# Reading a nanobody interface on holo-ACP synthase, swap by swap

A phenylalanine in a loop of holo-ACP synthase from Buchnera aphidicola offered a greasy ring at a site otherwise rich in lysines. The starting nanobody surrounded that ring with side chains from its framework and all three binding loops (CDRs). All structures and binding outcomes here were computed, and none came from an assay.

Target sequence: MCIFGIGIDIVEIKRIRKIAFRLGDKLALRILSEAEQKEFLFQKNKISFLAKYFSIKEAASKALGMGIQKKISFKNFQIEKDSLGKPKLNLFKEAKKIALLNKIKFIHVSFTDEKSYVSAIVIMEK

Starting nanobody: QVQLQESGGGLVQAGGSLRLSCAASGRIDRRYAVGWFRKAPGKEREFVAAINWLDEILYYADSVKGRFAFSRDNAKNTVYLQMNSLKPEDTAVYYCVAARLLEPGKDPRNSDPYWGQGTQVTVSS

Folding the sequences together gives this model.
Amino acid sequence: MCIFGIGIDIVEIKRIRKIAFRLGDKLALRILSEAEQKEFLFQKNKISFLAKYFSIKEAASKALGMGIQKKISFKNFQIEKDSLGKPKLNLFKEAKKIALLNKIKFIHVSFTDEKSYVSAIVIMEK
Amino acid sequence: QVQLQESGGGLVQAGGSLRLSCAASGRIDRRYAVGWFRKAPGKEREFVAAINWLDEILYYADSVKGRFAFSRDNAKNTVYLQMNSLKPEDTAVYYCVAARLLEPGKDPRNSDPYWGQGTQVTVSS
Repeated sequence: MCIFGIGIDIVEIKRIRKIAFRLGDKLALRILSEAEQKEFLFQKNKISFLAKYFSIKEAASKALGMGIQKKISFKNFQIEKDSLGKPKLNLFKEAKKIALLNKIKFIHVSFTDEKSYVSAIVIMEK
Repeated sequence: QVQLQESGGGLVQAGGSLRLSCAASGRIDRRYAVGWFRKAPGKEREFVAAINWLDEILYYADSVKGRFAFSRDNAKNTVYLQMNSLKPEDTAVYYCVAARLLEPGKDPRNSDPYWGQGTQVTVSS
């Protein structure tokens, strides 16, 4: 077992709220995959939901060594939940190509939130 | 201020059909998503079907695709869930839900969901 990369991100929820105030649902369309947009439709506290998904995807992009950029967007990542409700991260497009090239076998995700902040960590193992 | 009232639940044999209705007391326009969830004993609440009127996209859970059909009667401010080929696994309380999409310049809490009280569907073998 070898750790390929670790990513950490912290997001102030009020920053996400300010962007959502300006963009409305366009922010959700930018951050969320189609499957995640389905989950988002009926979420209470949609801003916290967006902050969580933003933070996890930022952390994931950092774990890959790239950061969010033109070739690695939020759409490269999809968050799902396992049978225990724990977050599981799936990769697509360029992020998947990088993961396959580097023989990444396991991706671990954890997050925590408070009233003002969300923080996430992503660990990728070969 | 939208209030949702479900109806049409009941007891039905496996293979049978039911149509659930959800009547809204407030105006539901194209800026709303409307959907159905269900809660079975011992399980978490599960998404069943929804429509995002802005893009007119219909969503179904994999477990109900091809068997359930979502529809709407705008004149009656009502949405429906036609449930065919019912299985014992479909037994649950079915909830209607509506939520506005996020709008620029508006308080995000305007997009919090409204839930109905639920209607029981029981499918016997």

Residues are numbered sequentially along each chain, not by an antibody scheme, which makes the ring target Phe42. Every swap was made in the binder, on the running best, which at first was the starting nanobody.

## 1. Valine 34 to isoleucine

Binder Val34, in CDR1, only grazed target Phe42. In predicted binding, isoleucine was neither a gain nor a loss, and the running best stood. Ile34 remained just as marginal, so its extra carbon apparently added little useful contact.

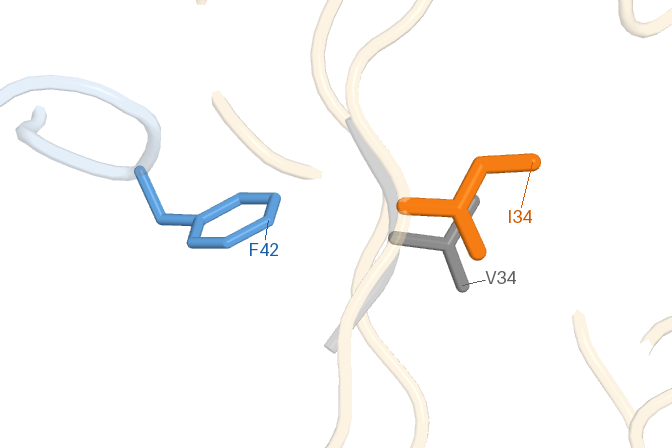
Valine 34 to isoleucine beside target Phe42, with the old side chain gray, the new one orange and the target blue. Only one of the repeated predictions is pictured each time, with dashes for its possible hydrogen bonds; the text goes by what most predictions agree on, which may be fewer bonds.

## 2. Alanine 99 to proline

Binder Ala99, in CDR3, brushed target Leu41, Phe42 and Lys46. Introducing proline left predicted affinity about the same, and the swap was not kept.

Pro99 rested more fully against target Leu41 and Phe42, but binder Ala33 lost both. Other contacts came and went, and the changes may simply have cancelled.

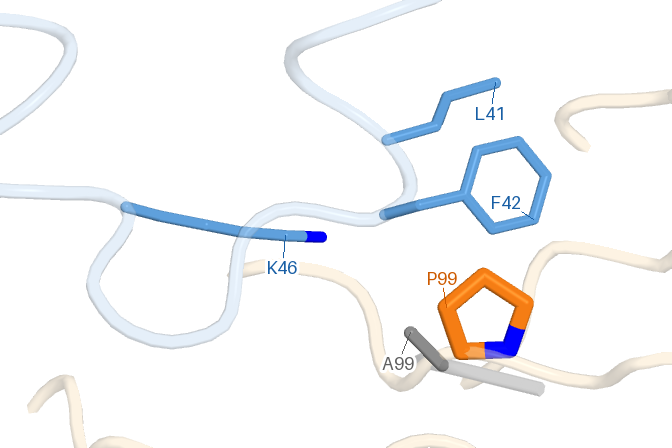
Alanine 99 to proline, with target Leu41, Phe42 and Lys46.

## 3. Leucine 102 to tyrosine

Binder Leu102, in CDR3, nestled among target Gly24, Asp25, Phe40 and Lys46, its backbone hydrogen-bonded to Asp25. The computed verdict on tyrosine was unfavorable, so leucine stayed.

Tyr102 kept the backbone bonds and reached target Ala20, but lost Phe40 and Lys46. Binder Arg100 also lost its backbone hydrogen bond to target Lys46. The larger, flat ring probably fitted poorly where the branched leucine had sat.

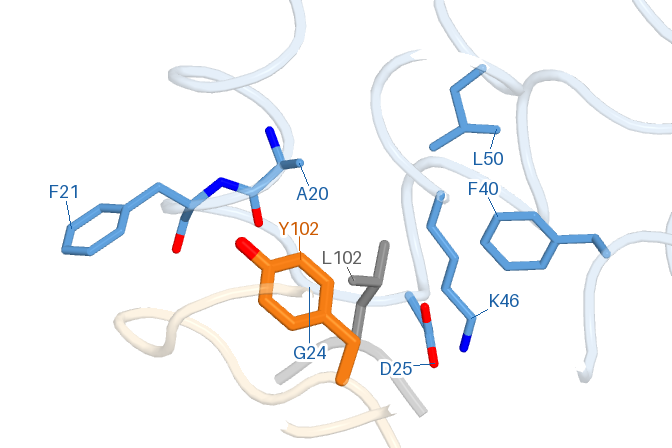
Leucine 102 to tyrosine, with target residues including Ala20, Gly24, Asp25, Phe40 and Lys46.

## 4. Leucine 101 to serine

Binder Leu101, in CDR3, lay against target Asp25. Set against the running best, the serine mutant was far inferior in predicted binding and was dropped.

It could not be placed reliably on the target, so its contacts were unknown. Leucine's nonpolar bulk may have supported the loop's shape, since its contact with target Asp25 hardly explained so large a loss.

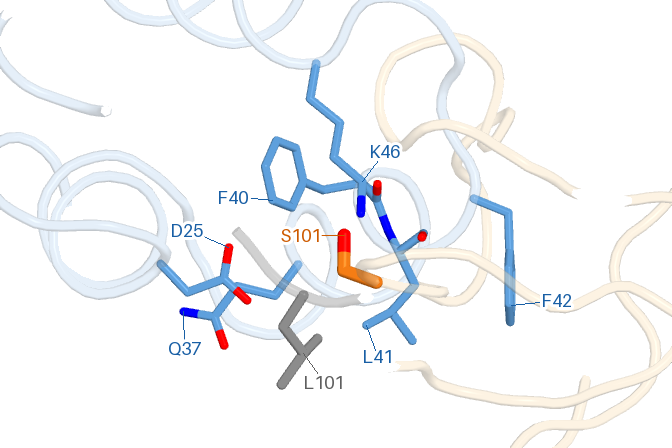
Leucine 101 to serine, with the mutant laid onto the earlier pose near target Asp25, Phe40, Leu41 and Phe42.

## 5. Proline 104 to lysine

Binder Pro104, in CDR3, touched target Leu23 and Gly24. In the modelled complex, the lysine mutant bound more favorably and became the running best.

Lys104 kept only target Leu23, and binder Leu102 lost part of its contact with target Asp25. The gains came in CDR2: binder Asn52 hydrogen-bonded to target Asp25, and binder Asp55 formed a salt bridge with target Lys26, though it also approached the like-charged Asp25. Removing a rigid proline may have let the binder settle differently.

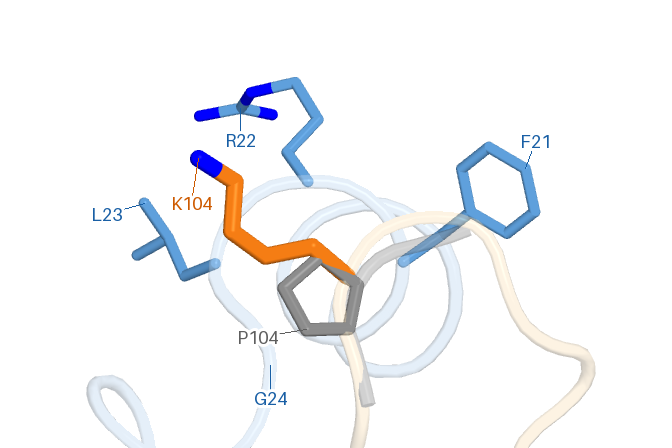
Proline 104 to lysine, with target Phe21, Arg22, Leu23 and Gly24.

## 6. Glycine 105 to leucine

Binder Gly105, in CDR3, shared a backbone-to-backbone hydrogen bond with target Phe21. For predicted binding, leucine was a large step backward and was discarded.

Leu105 merely skimmed that residue, and the bond was gone, as were the new polar contacts from CDR2 to target Asp25 and Lys26. Glycine permits close approaches and unusual backbone angles, either of which this bond may have required.

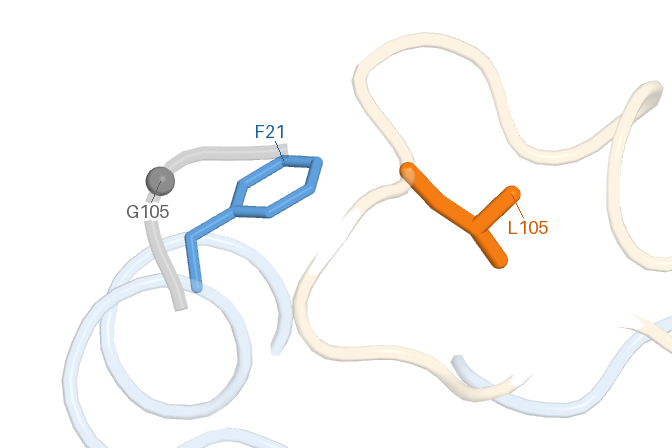
Glycine 105 to leucine near target Phe21, with the old binder laid onto the new pose.

## 7. Glycine 105 to alanine

This swap added just a methyl group to binder Gly105, the backbone partner of target Phe21. Introducing alanine lowered predicted affinity, so glycine remained.

The backbone bond vanished again, and binder Asp55 lost target Lys26 and Leu29, despite some new packing elsewhere. That even a methyl disrupted the bond suggested little tolerance for any side chain here.

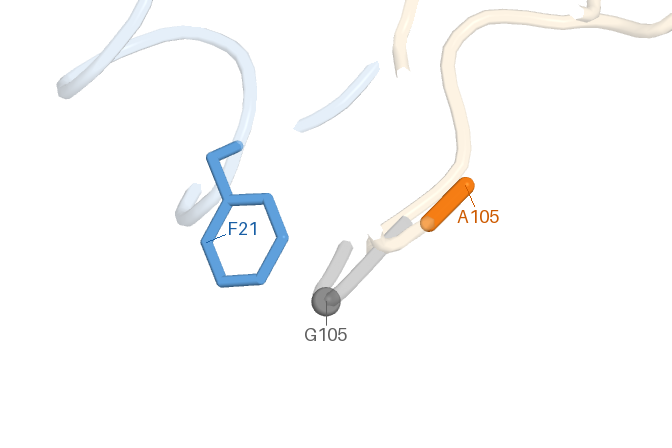
Glycine 105 to alanine beside target Phe21.

## 8. Aspartate 55 to tyrosine

Binder Asp55, in CDR2, paired with target Lys26 and touched Leu29, while lying near the negative Asp25. The predicted effect of tyrosine on binding was favorable, and it joined Lys104 in the running best.

Tyr55 lay across all three target residues, and binder Leu102 regained its packing against target Asp25. Relief of charge repulsion probably outweighed the lost salt bridge, a reminder to judge an ion pair together with its neighbors.

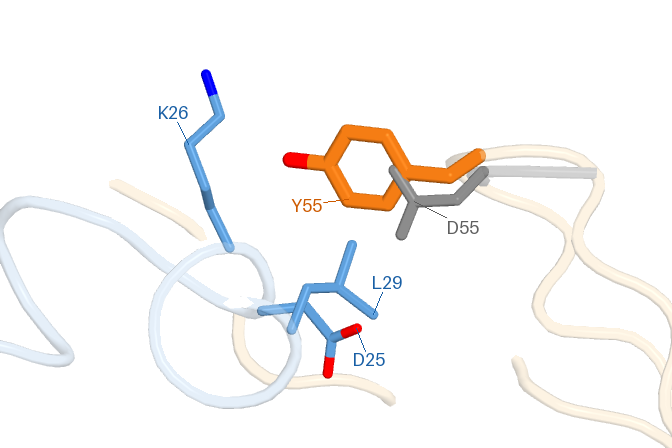
Aspartate 55 to tyrosine, with target Asp25, Lys26 and Leu29.

## 9. Asparagine 110 to aspartate

Binder Asn110, in CDR3, leaned on target Lys44 and Asn45. Compared with the running best, the aspartate mutant showed inferior computed binding and was set aside.

Despite the lysine's opposite charge, Asp110 made no lasting target contact. Binder Ser111 gained contact with target Lys46, but CDR2 lost contacts with target Asp25, Leu29 and Glu34. A carboxylate is costlier to pull from water than an amide, which may have shifted the pose.

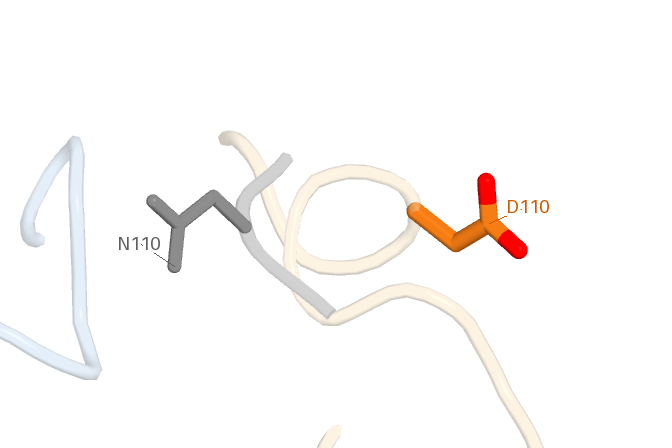
Asparagine 110 to aspartate, with the old binder laid onto the new pose and no target residue close enough to draw.

## 10. Aspartate 107 to glutamate

Binder Asp107, in CDR3, scarcely reached target Arg17 and Phe21. In the model, the glutamate mutant bound about as favorably as the running best, which was retained. The longer Glu107 rested against target Arg17 without forming a salt bridge, apparently too little to matter.

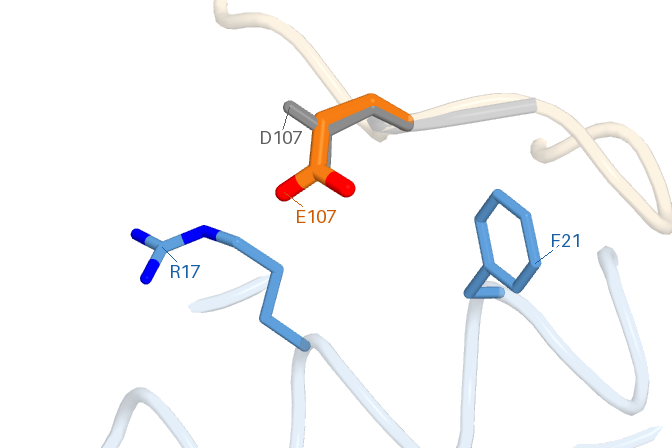
Aspartate 107 to glutamate, with target Arg17 and Phe21.

## 11. Alanine 99 to aspartate

In the running best, binder Ala99 now sat against target Phe42. Aspartate brought neither gain nor loss in predicted binding and was not adopted.

Asp99 kept that contact and formed a salt bridge with target Lys46, while binder Arg100 lost its backbone bond to the same lysine. One polar interaction seemed to replace another.

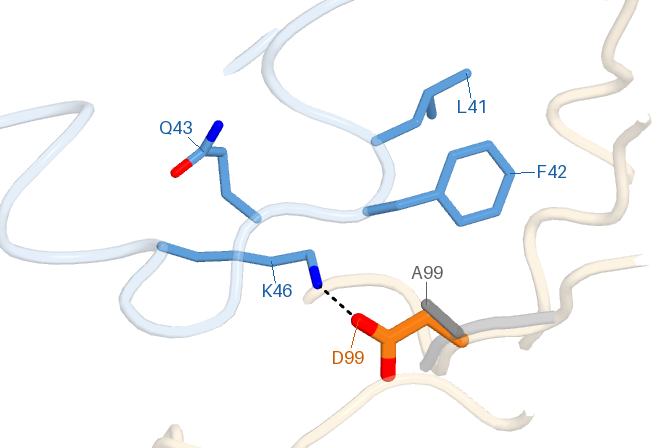
Alanine 99 to aspartate, with target Leu41, Phe42, Gln43 and Lys46.

## 12. Glutamate 56 to aspartate

Binder Glu56, in CDR2, had no persistent contact with the target. Introducing aspartate preserved predicted affinity, leaving the running best unchanged. Asp56 found no partner either, which probably explained the indifference.

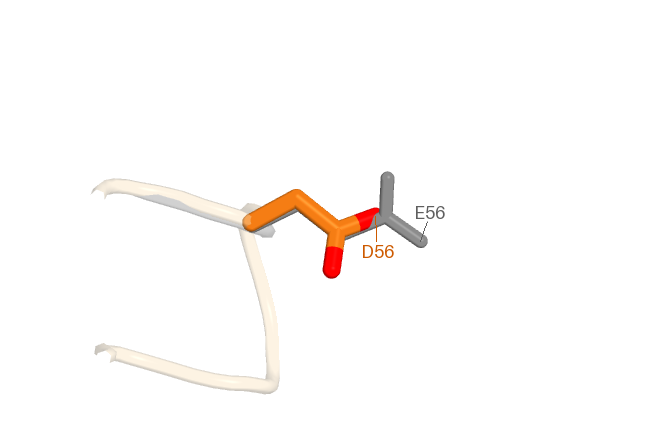
Glutamate 56 to aspartate, with no target residue close enough to draw.

## 13. Valine 97 to alanine

Binder Val97, at the base of CDR3, helped surround target Phe42. The computed call on alanine was neutral, and valine stayed.

Ala97 still met the ring, although binder Ala33 no longer did. With the ring shared among several side chains, a little lost bulk seemed tolerable.

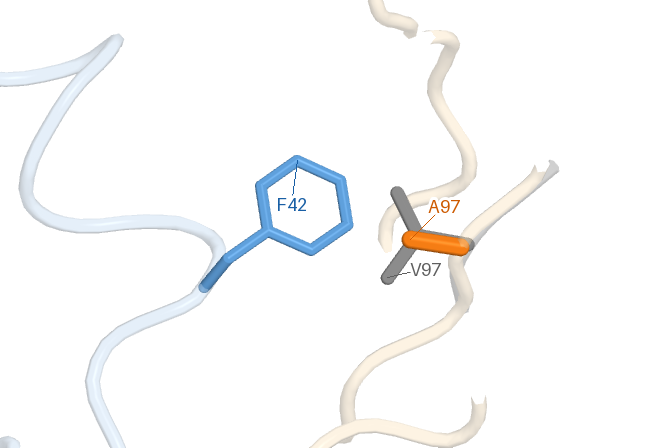
Valine 97 to alanine beside target Phe42.

## 14. Asparagine 110 to serine

Serine shortened the side chain at binder Asn110, which contacted target Lys44 and Asn45. The mutant's predicted binding was indistinguishable from that of the running best, so it was not carried forward.

Ser110 stayed against target Lys44 and hydrogen-bonded to Asn45. This suggested that aspartate's earlier penalty came from its charge, since another neutral polar residue served.

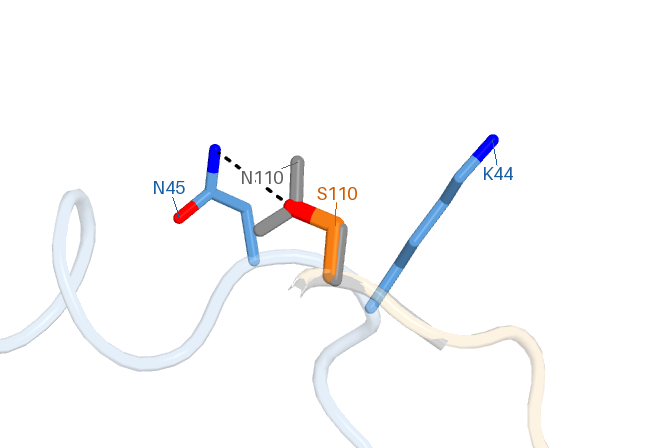
Asparagine 110 to serine, with target Lys44 and Asn45.

## 15. Alanine 99 to glutamine

A longer, neutral side chain replaced binder Ala99 beside target Phe42. In the modelled complex, this mutant bound about as well as the running best, and alanine was retained.

Gln99 kept the ring contact and hydrogen-bonded to the backbone of target Gln43. Binder Arg100 again lost its bond to target Lys46, plausibly another even trade.

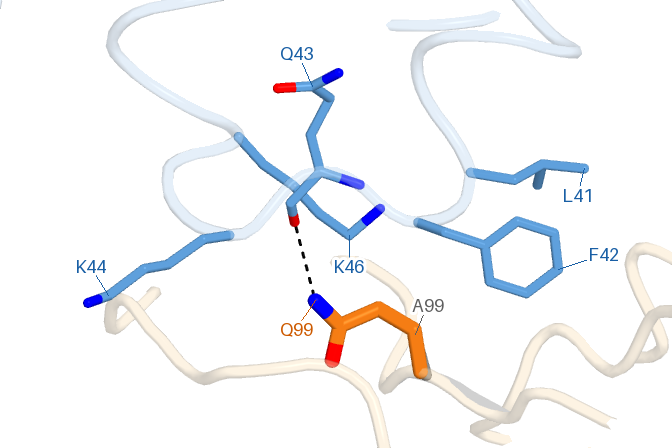
Alanine 99 to glutamine, with target Leu41, Phe42, Gln43, Lys44 and Lys46.

## 16. Tyrosine 55 to glutamine

Binder Tyr55 covered target Asp25, Lys26 and Leu29. In predicted binding, glutamine was neither an advance nor a setback, so tyrosine stayed.

Gln55 touched only target Leu29, while binder Asn52 gained target Leu41 and binder Leu102 lost its packing against target Asp25. Because glutamine did as well with less contact, tyrosine's earlier benefit probably owed more to removing the negative charge than to adding a ring.

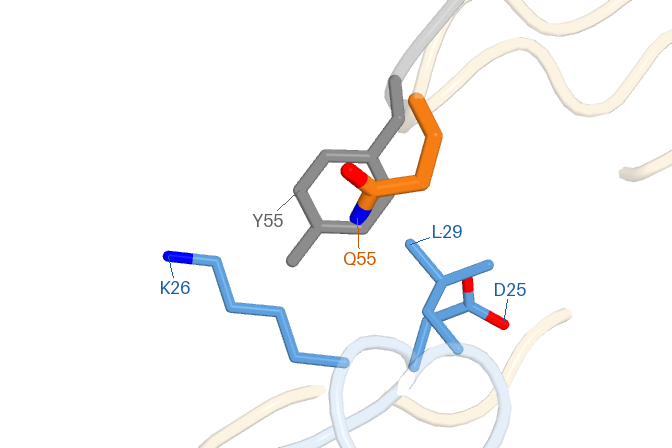
Tyrosine 55 to glutamine, with target Asp25, Lys26 and Leu29.

## What this target wants from a binder

The overall best combined proline 104 to lysine with aspartate 55 to tyrosine. It was predicted to bind far better than the start, with a confidently modelled interface.

Final nanobody: QVQLQESGGGLVQAGGSLRLSCAASGRIDRRYAVGWFRKAPGKEREFVAAINWLYEILYYADSVKGRFAFSRDNAKNTVYLQMNSLKPEDTAVYYCVAARLLEKGKDPRNSDPYWGQGTQVTVSS

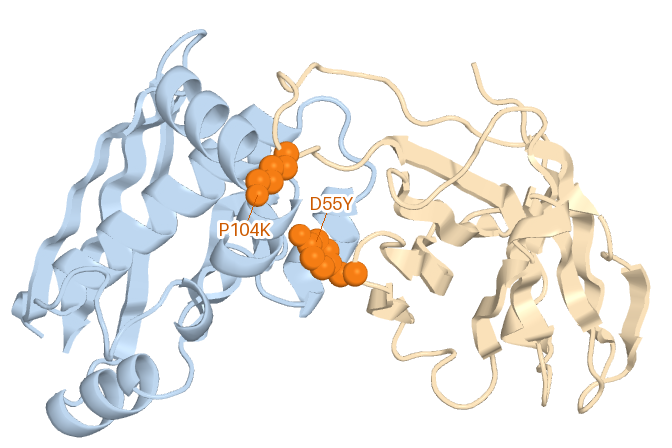
The final complex, with the target pale blue, the binder pale orange and binder Tyr55 and Lys104 as orange spheres.

The favored design held target Phe42 in a nonpolar cradle of binder Ala33, Phe37, Ala50, Val97, Ala99 and Pro113. Binder Tyr59 lay along the adjoining target helix, and binder Asp112 paired with target Lys44. Swaps at binder positions 34, 56, 97, 99 and 107 made little predicted difference.

In CDR3, the predictions favored leucines at 101 and 102, lysine over proline at 104, and glycine at 105, with backbone bonds to target Asp25 and Phe21 intact. They also favored uncharged side chains at two binder positions: tyrosine or glutamine at 55, and asparagine or serine at 110. They argued against serine at 101, tyrosine at 102, a side chain at 105, and aspartate at 55 or 110, however inviting the target's lysines looked.